The target was a bacterial protein of the nuclear transport factor 2 family. Its site spanned a helix, several strands and the adjoining loops, with hydrophobic side chains bordered by polar groups and exposed backbone.

Target sequence: MRESANYIQHSAHIAPGREGLFDLIRTLPDTLRYENQLVVAEGNYVIAHGRFSGNDRPTAWIAADIVRFENGKLAEHWDVLQDEANAAQSVSGLPMFGARFPS

The starting design was a helical minibinder of 87 residues: DNEKLIKIIKKLIEALEKILKTNDDPDVKKAIKTVIDELKKILKNKGNRKTFRKVIIAIILSYIAIYKRLKDPEVEELFESLFKELV

All structures and effects on binding were computed rather than measured, and may be mistaken. Each variant was made from the parent, meaning the best design up to that point.

The first variant had leucine in place of Lys50, a residue of the binder's third helix that rested against target Ala41. Its predicted affinity, set against the parent's, came out behind. Leucine still touched Ala41, while contacts elsewhere shifted in both directions, leaving no clear explanation. The starting design remained the parent.

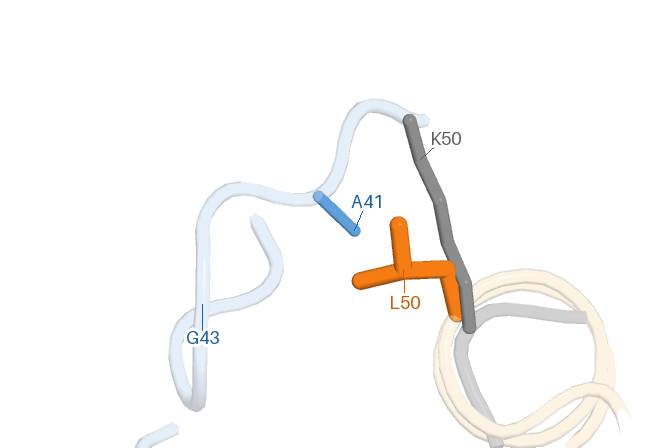
Leucine in place of Lys50 near target Ala41 and Gly43, with the old side chain gray, the new one orange and target residues blue. Throughout, dashed lines are the polar contacts of just the one model drawn; the description keeps to bonds found in a majority of the models.

The next variant combined methionine in place of Arg53, isoleucine in place of Ala65 and leucine in place of Lys68. Arg53 had hydrogen-bonded to target Gly43 and Asn44, Ala65 had sat against target Leu32, Arg33 and Tyr34, and Lys68 had bonded to the target backbone at Arg26 and Leu28. Against the parent, this set was predicted to lose heavily on binding. The complex could not be modelled reliably, so lost hydrogen bonds and crowding at position 65 were only possible causes.

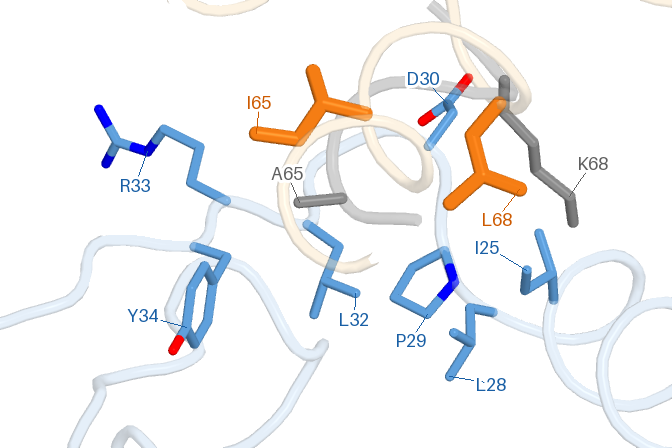
Leucine in place of Lys68 and isoleucine in place of Ala65, near target Leu28, Asp30, Leu32 and Tyr34.

Phenylalanine in place of Asp27 came with glutamine in place of Arg69 and arginine in place of Lys84. Asp27 had formed a salt bridge with target Arg33, Arg69 had bonded to the target backbone at Asp30 and Leu32, and Lys84 had grazed target Arg18. The combination amounted to a predicted downgrade to binding. Gln69 kept the backbone bonds and added a hydrogen bond to target Arg33, but the salt bridge there was gone. Arg84 paired with target Glu19 while approaching the positive target residues Arg18 and Arg26. Poorer charge matching may have been the cost.

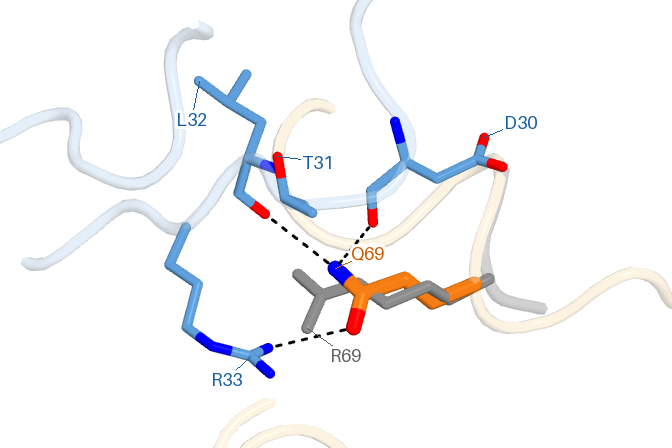
Glutamine in place of Arg69, near target Asp30, Leu32 and Arg33.

Methionine in place of Arg53 was then tried alone. Besides bonding to target Gly43 and Asn44, the arginine had touched target Phe69. With this swap, modelled binding got better, and the variant became the parent. Met53 lay against target Asn44, Val46 and Phe69, while binder Arg49 took over the hydrogen bonds. A flexible nonpolar chain probably suited this hydrophobic patch, especially with a neighbour satisfying the polar rim.

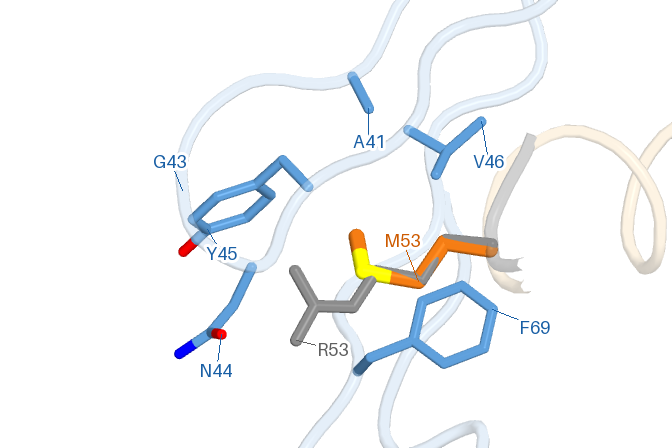
Methionine in place of Arg53, near target Asn44, Val46 and Phe69.

At the binder's C-terminus, glutamate went in place of Val87, which had touched target Tyr7 and Arg18. The call on predicted binding: no difference. Glu87 formed a salt bridge with target Arg18, perhaps only offsetting the lost packing around target Tyr7. The swap was not kept.

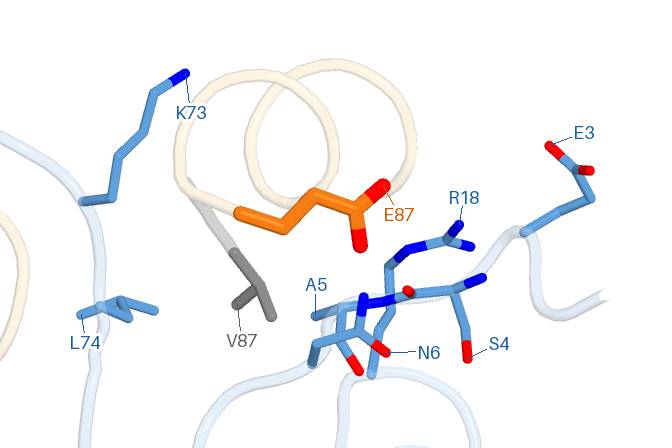
Glutamate in place of Val87, near target Arg18, Lys73 and Leu74.

A variant with valine in place of Ile57 and glutamate in place of Lys84 was built from the parent. Ile57 had contacted target Val46, Val67, Phe69 and Leu74, whereas Lys84 had only brushed target Glu19. Toward the target, it was the stronger binder in the prediction, and both swaps were carried forward. Glu84 made a salt bridge with target Arg18. The smaller Val57 no longer reached target Leu74, but binder Ile60 and Phe83 now did. Either the charge pairing or the repacking could have helped.

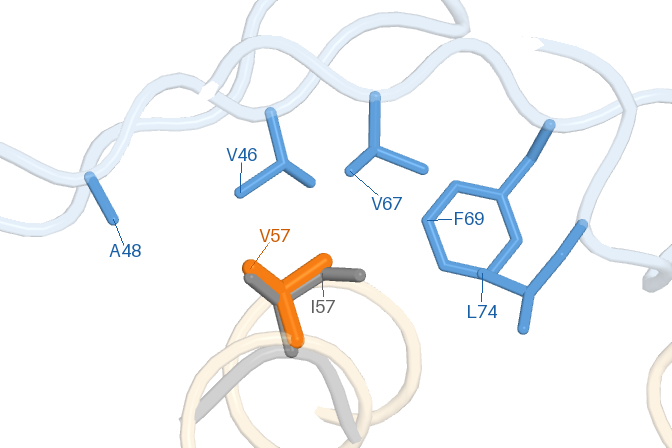
Valine in place of Ile57, near target Val46, Val67, Phe69 and Leu74.

Next came leucine in place of Ala58, methionine in place of Ile64 and alanine in place of Glu85. Ala58 had scarcely reached target Asn36, Ile64 had leaned on target Leu21 and Ile25, and the backbone of Glu85 had bonded to target Lys73. The variant's computed affinity came out ahead, making it the new parent. Leu58 covered target Asn36 and Val39, Met64 met target Ile25 and Leu28, and Ala85 kept the backbone bond. Fuller coverage of the surface was a plausible reason, though no swap was tested alone.

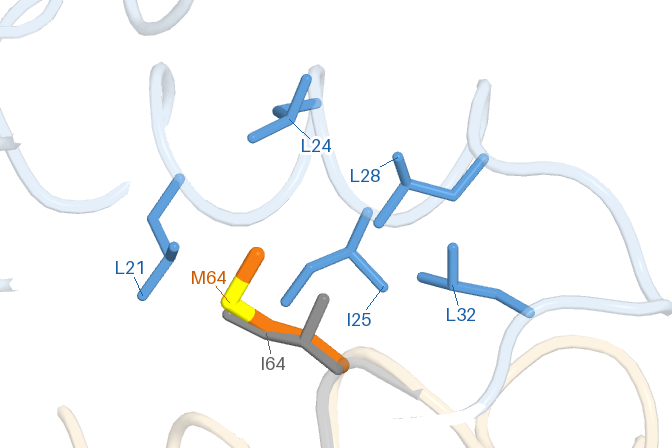
Methionine in place of Ile64, near target Leu21, Ile25 and Leu28.

Another variant carried methionine in place of Lys50, lysine in place of Leu58 and methionine in place of Leu61. On the target, the first of these positions had touched Ala41, the second Asn36 and Val39, and the third Tyr34 and Asp65. Against the parent, it was expected to lose on binding. Both methionines kept the old contacts, but Lys58 touched only target Val39. A charge beside that nonpolar residue may have hurt, as may the removal of Lys50, which had already fared poorly.

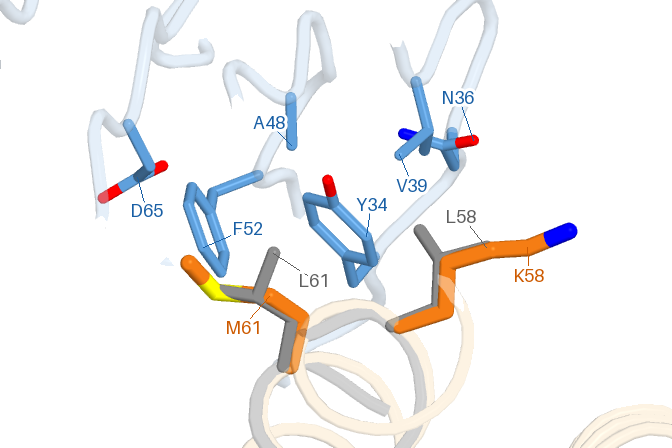
Methionine in place of Leu61 and lysine in place of Leu58, near target Tyr34, Asn36, Val39 and Asp65.

Asparagine in place of Leu39 was combined with tyrosine in place of Val55 and asparagine in place of Lys68. Of the old residues, only Lys68 had steadily engaged the target, notably through the backbone of Arg26 and Leu28. The set counted as an upgrade to predicted binding and was carried forward. Asn68 bonded to the target backbone at Ile25 and Leu28, and binder Arg69 gained a bond to the backbone of target Thr31. The shorter amide may have fitted the end of the target helix more snugly. Binder Asn39 and Tyr55 made no lasting contact, but could have acted through the fold.

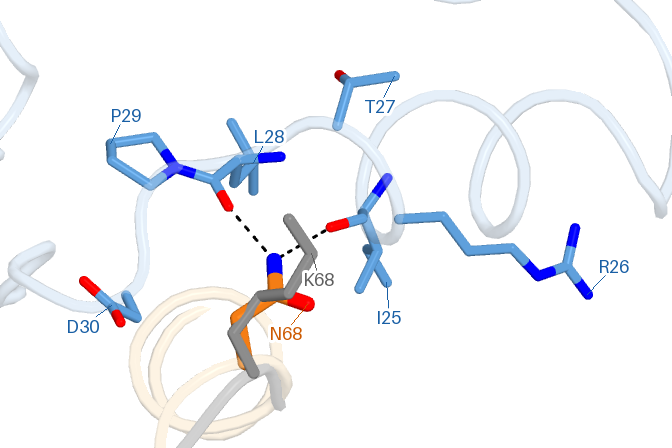
Asparagine in place of Lys68, near target Ile25, Leu28 and Asp30.

Tryptophan in place of Arg49 was paired with isoleucine in place of Glu80. Arg49 had bonded to target Gly43 and Asn44, and Glu80 had lain against target Phe22. When it came to these swaps, modelled binding stayed where it was, and so did the parent. Trp49 kept the Asn44 bond and traded the Gly43 bond for contact with target Phe69 and Gly72, apparently an even exchange. Ile80 still met Phe22.

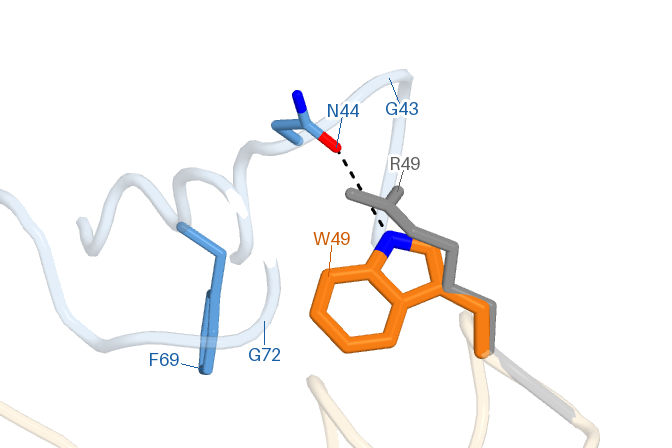
Tryptophan in place of Arg49, near target Gly43, Asn44, Phe69 and Gly72.

The following variant had alanine in place of Lys54, which had stretched along target Val39, Val40 and Ala41, and methionine in place of Glu80, the neighbour of target Phe22. The computed verdict: no difference, and no new parent. Ala54 reached only Val39, Met80 stayed on Phe22, and binder Lys50 gained a salt bridge with target Glu42 that may have made up for the lost contact.

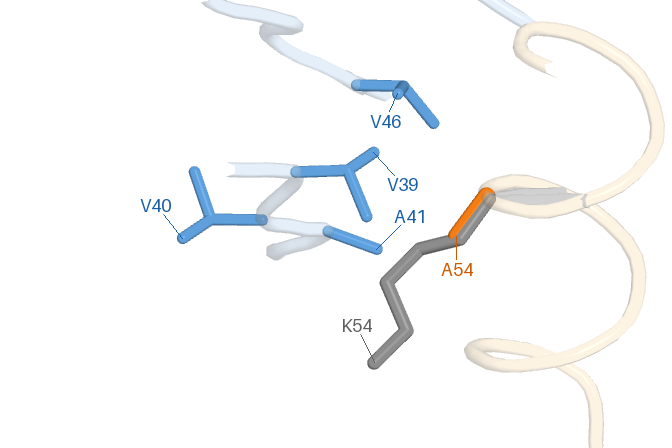
Alanine in place of Lys54, near target Val39, Val40 and Ala41.

The same parent then received valine in place of Lys54, phenylalanine in place of Asn68 and valine in place of Glu80. Lys54 had lined target Val39 through Ala41, Asn68 had bonded to the target backbone, and Glu80 had touched target Phe22. This variant was predicted to be the weaker binder. Val54 retained only Val39, and Val80 retained Phe22. Phe68 rested on target Arg26, Leu28 and Asp30, but its ring could not supply the hydrogen bonds. That loss was the likeliest cause, since positions 54 and 80 had tolerated other nonpolar residues.

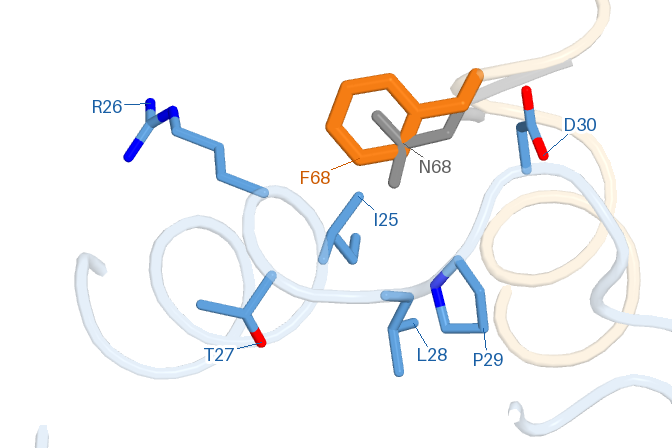
Phenylalanine in place of Asn68, near target Ile25, Arg26, Leu28 and Asp30.

In the binder's second helix, tyrosine went in place of Lys30, which had no regular partner on the target. Expected affinity, set against the parent's, came out even. The tyrosine found no partner either, which probably explained the result, and it was dropped.

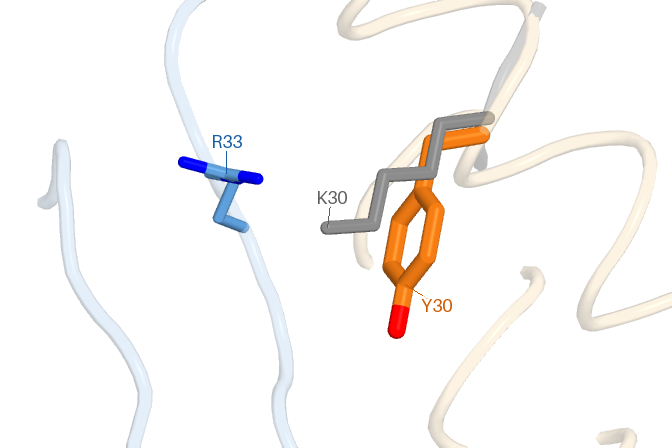
Tyrosine in place of Lys30, shown with target Arg33.

Phenylalanine in place of Arg49 was tried with tyrosine in place of Phe52 and leucine in place of Glu80. Arg49 had bonded to target Gly43 and Asn44, binder Phe52 had skimmed target Phe69 and Gly72, and Glu80 had met target Phe22. Against the parent, the prediction was a tie on binding, and the parent stood. Tyr52 settled onto Phe69 and bonded to the Gly72 backbone, Phe49 touched Gly72, and Leu80 stayed on Phe22. The gains may have been cancelled by losing the Arg49 bonds and the bond from binder Ala85 to target Lys73.

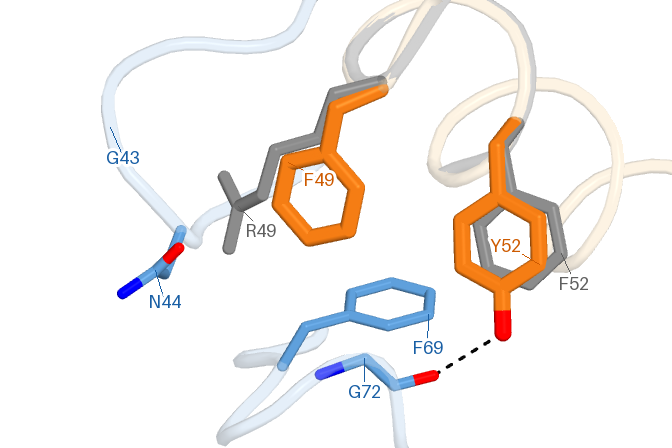
Phenylalanine in place of Arg49 and tyrosine in place of Phe52, near target Asn44, Phe69 and Gly72.

Tyrosine in place of Lys50 came with phenylalanine in place of Tyr67. The lysine had touched target Ala41, and Tyr67 had touched target Ile25 and Arg26. Here, computed binding held level, and neither swap was kept. Phe67 made the same contacts, suggesting that the hydroxyl was dispensable. Tyr50 kept Ala41, reached target Glu42 and bonded to the backbone of target Gly43, a polar interaction that leucine could not have offered.

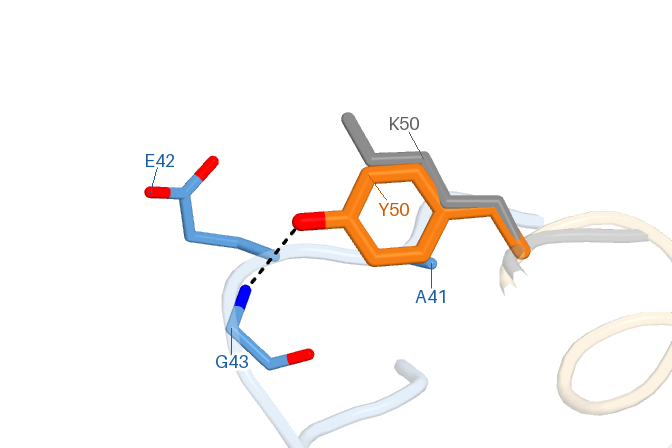
Tyrosine in place of Lys50, near target Ala41, Glu42 and Gly43.

A further variant had glutamine in place of Glu3, alanine in place of Lys54 and isoleucine in place of Phe79. Binder Glu3 had made no consistent contact, Lys54 had run along target Val39 through Ala41, and Phe79 had touched target Phe22. The set was neutral for predicted binding and was not adopted. Neither Gln3 nor Ile79 held on to the target, and Ala54 kept only Val39. Binder Arg69 lost bonds to the target backbone, but binder Asn68 gained one and Lys50 again paired with target Glu42, so the changes may have balanced.

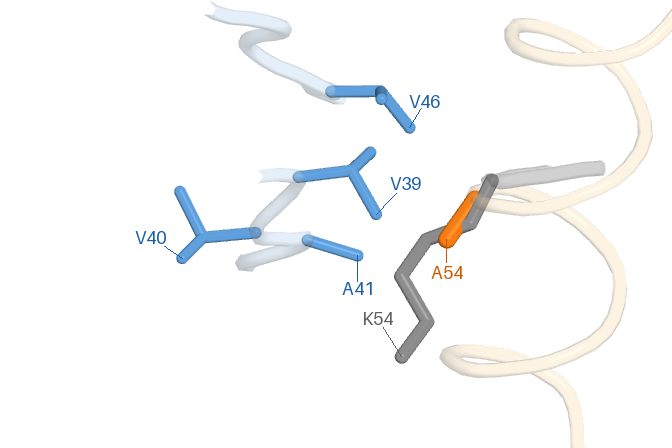
Alanine in place of Lys54, shown with target Val39, Val40, Ala41 and Val46.

The best design overall carried Asn39, Met53, Tyr55, Val57, Leu58, Met64, Asn68, Glu84 and Ala85. It was predicted to bind far better than the starting design, with a confidently modelled interface.

Final sequence: DNEKLIKIIKKLIEALEKILKTNDDPDVKKAIKTVIDENKKILKNKGNRKTFMKYIVLIILSYMAIYNRLKDPEVEELFESLFEALV

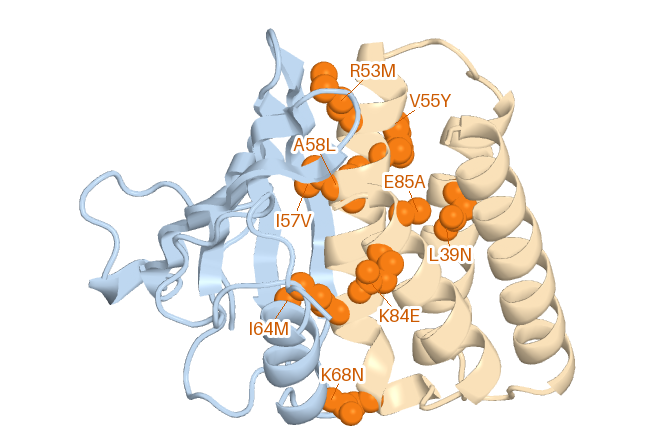
The final complex, with the target pale blue, the binder pale orange and side chains that differ from the start as orange spheres.

The predictions favored a nonpolar face along the binder's third helix. Met53, Val57, Leu58 and Leu61 covered the target's strands, and Met64 met target Ile25 and Leu28; only Met53 was shown to help on its own. From the binder's fourth helix, Phe83 extended that face to target Leu21, Phe22 and Leu74, while the backbone of Ala85 and Leu86 bonded to target Lys73 and Leu74. Around this core, the favored designs had hydrogen-bond donors at binder positions 68 and 69 facing exposed target backbone, and acids at 27 and 84 facing target Arg33 and Arg18. Binder positions 30, 49, 54, 80 and 87 accepted other residues without predicted gain.

The predictions argued against leucine at binder position 50. Less certainly, because the swaps came in groups, they also disfavored lysine at 58, extra bulk at 65, loss of the acid at 27, arginine at 84, and a nonpolar side chain at 68 that could not bond to the target backbone.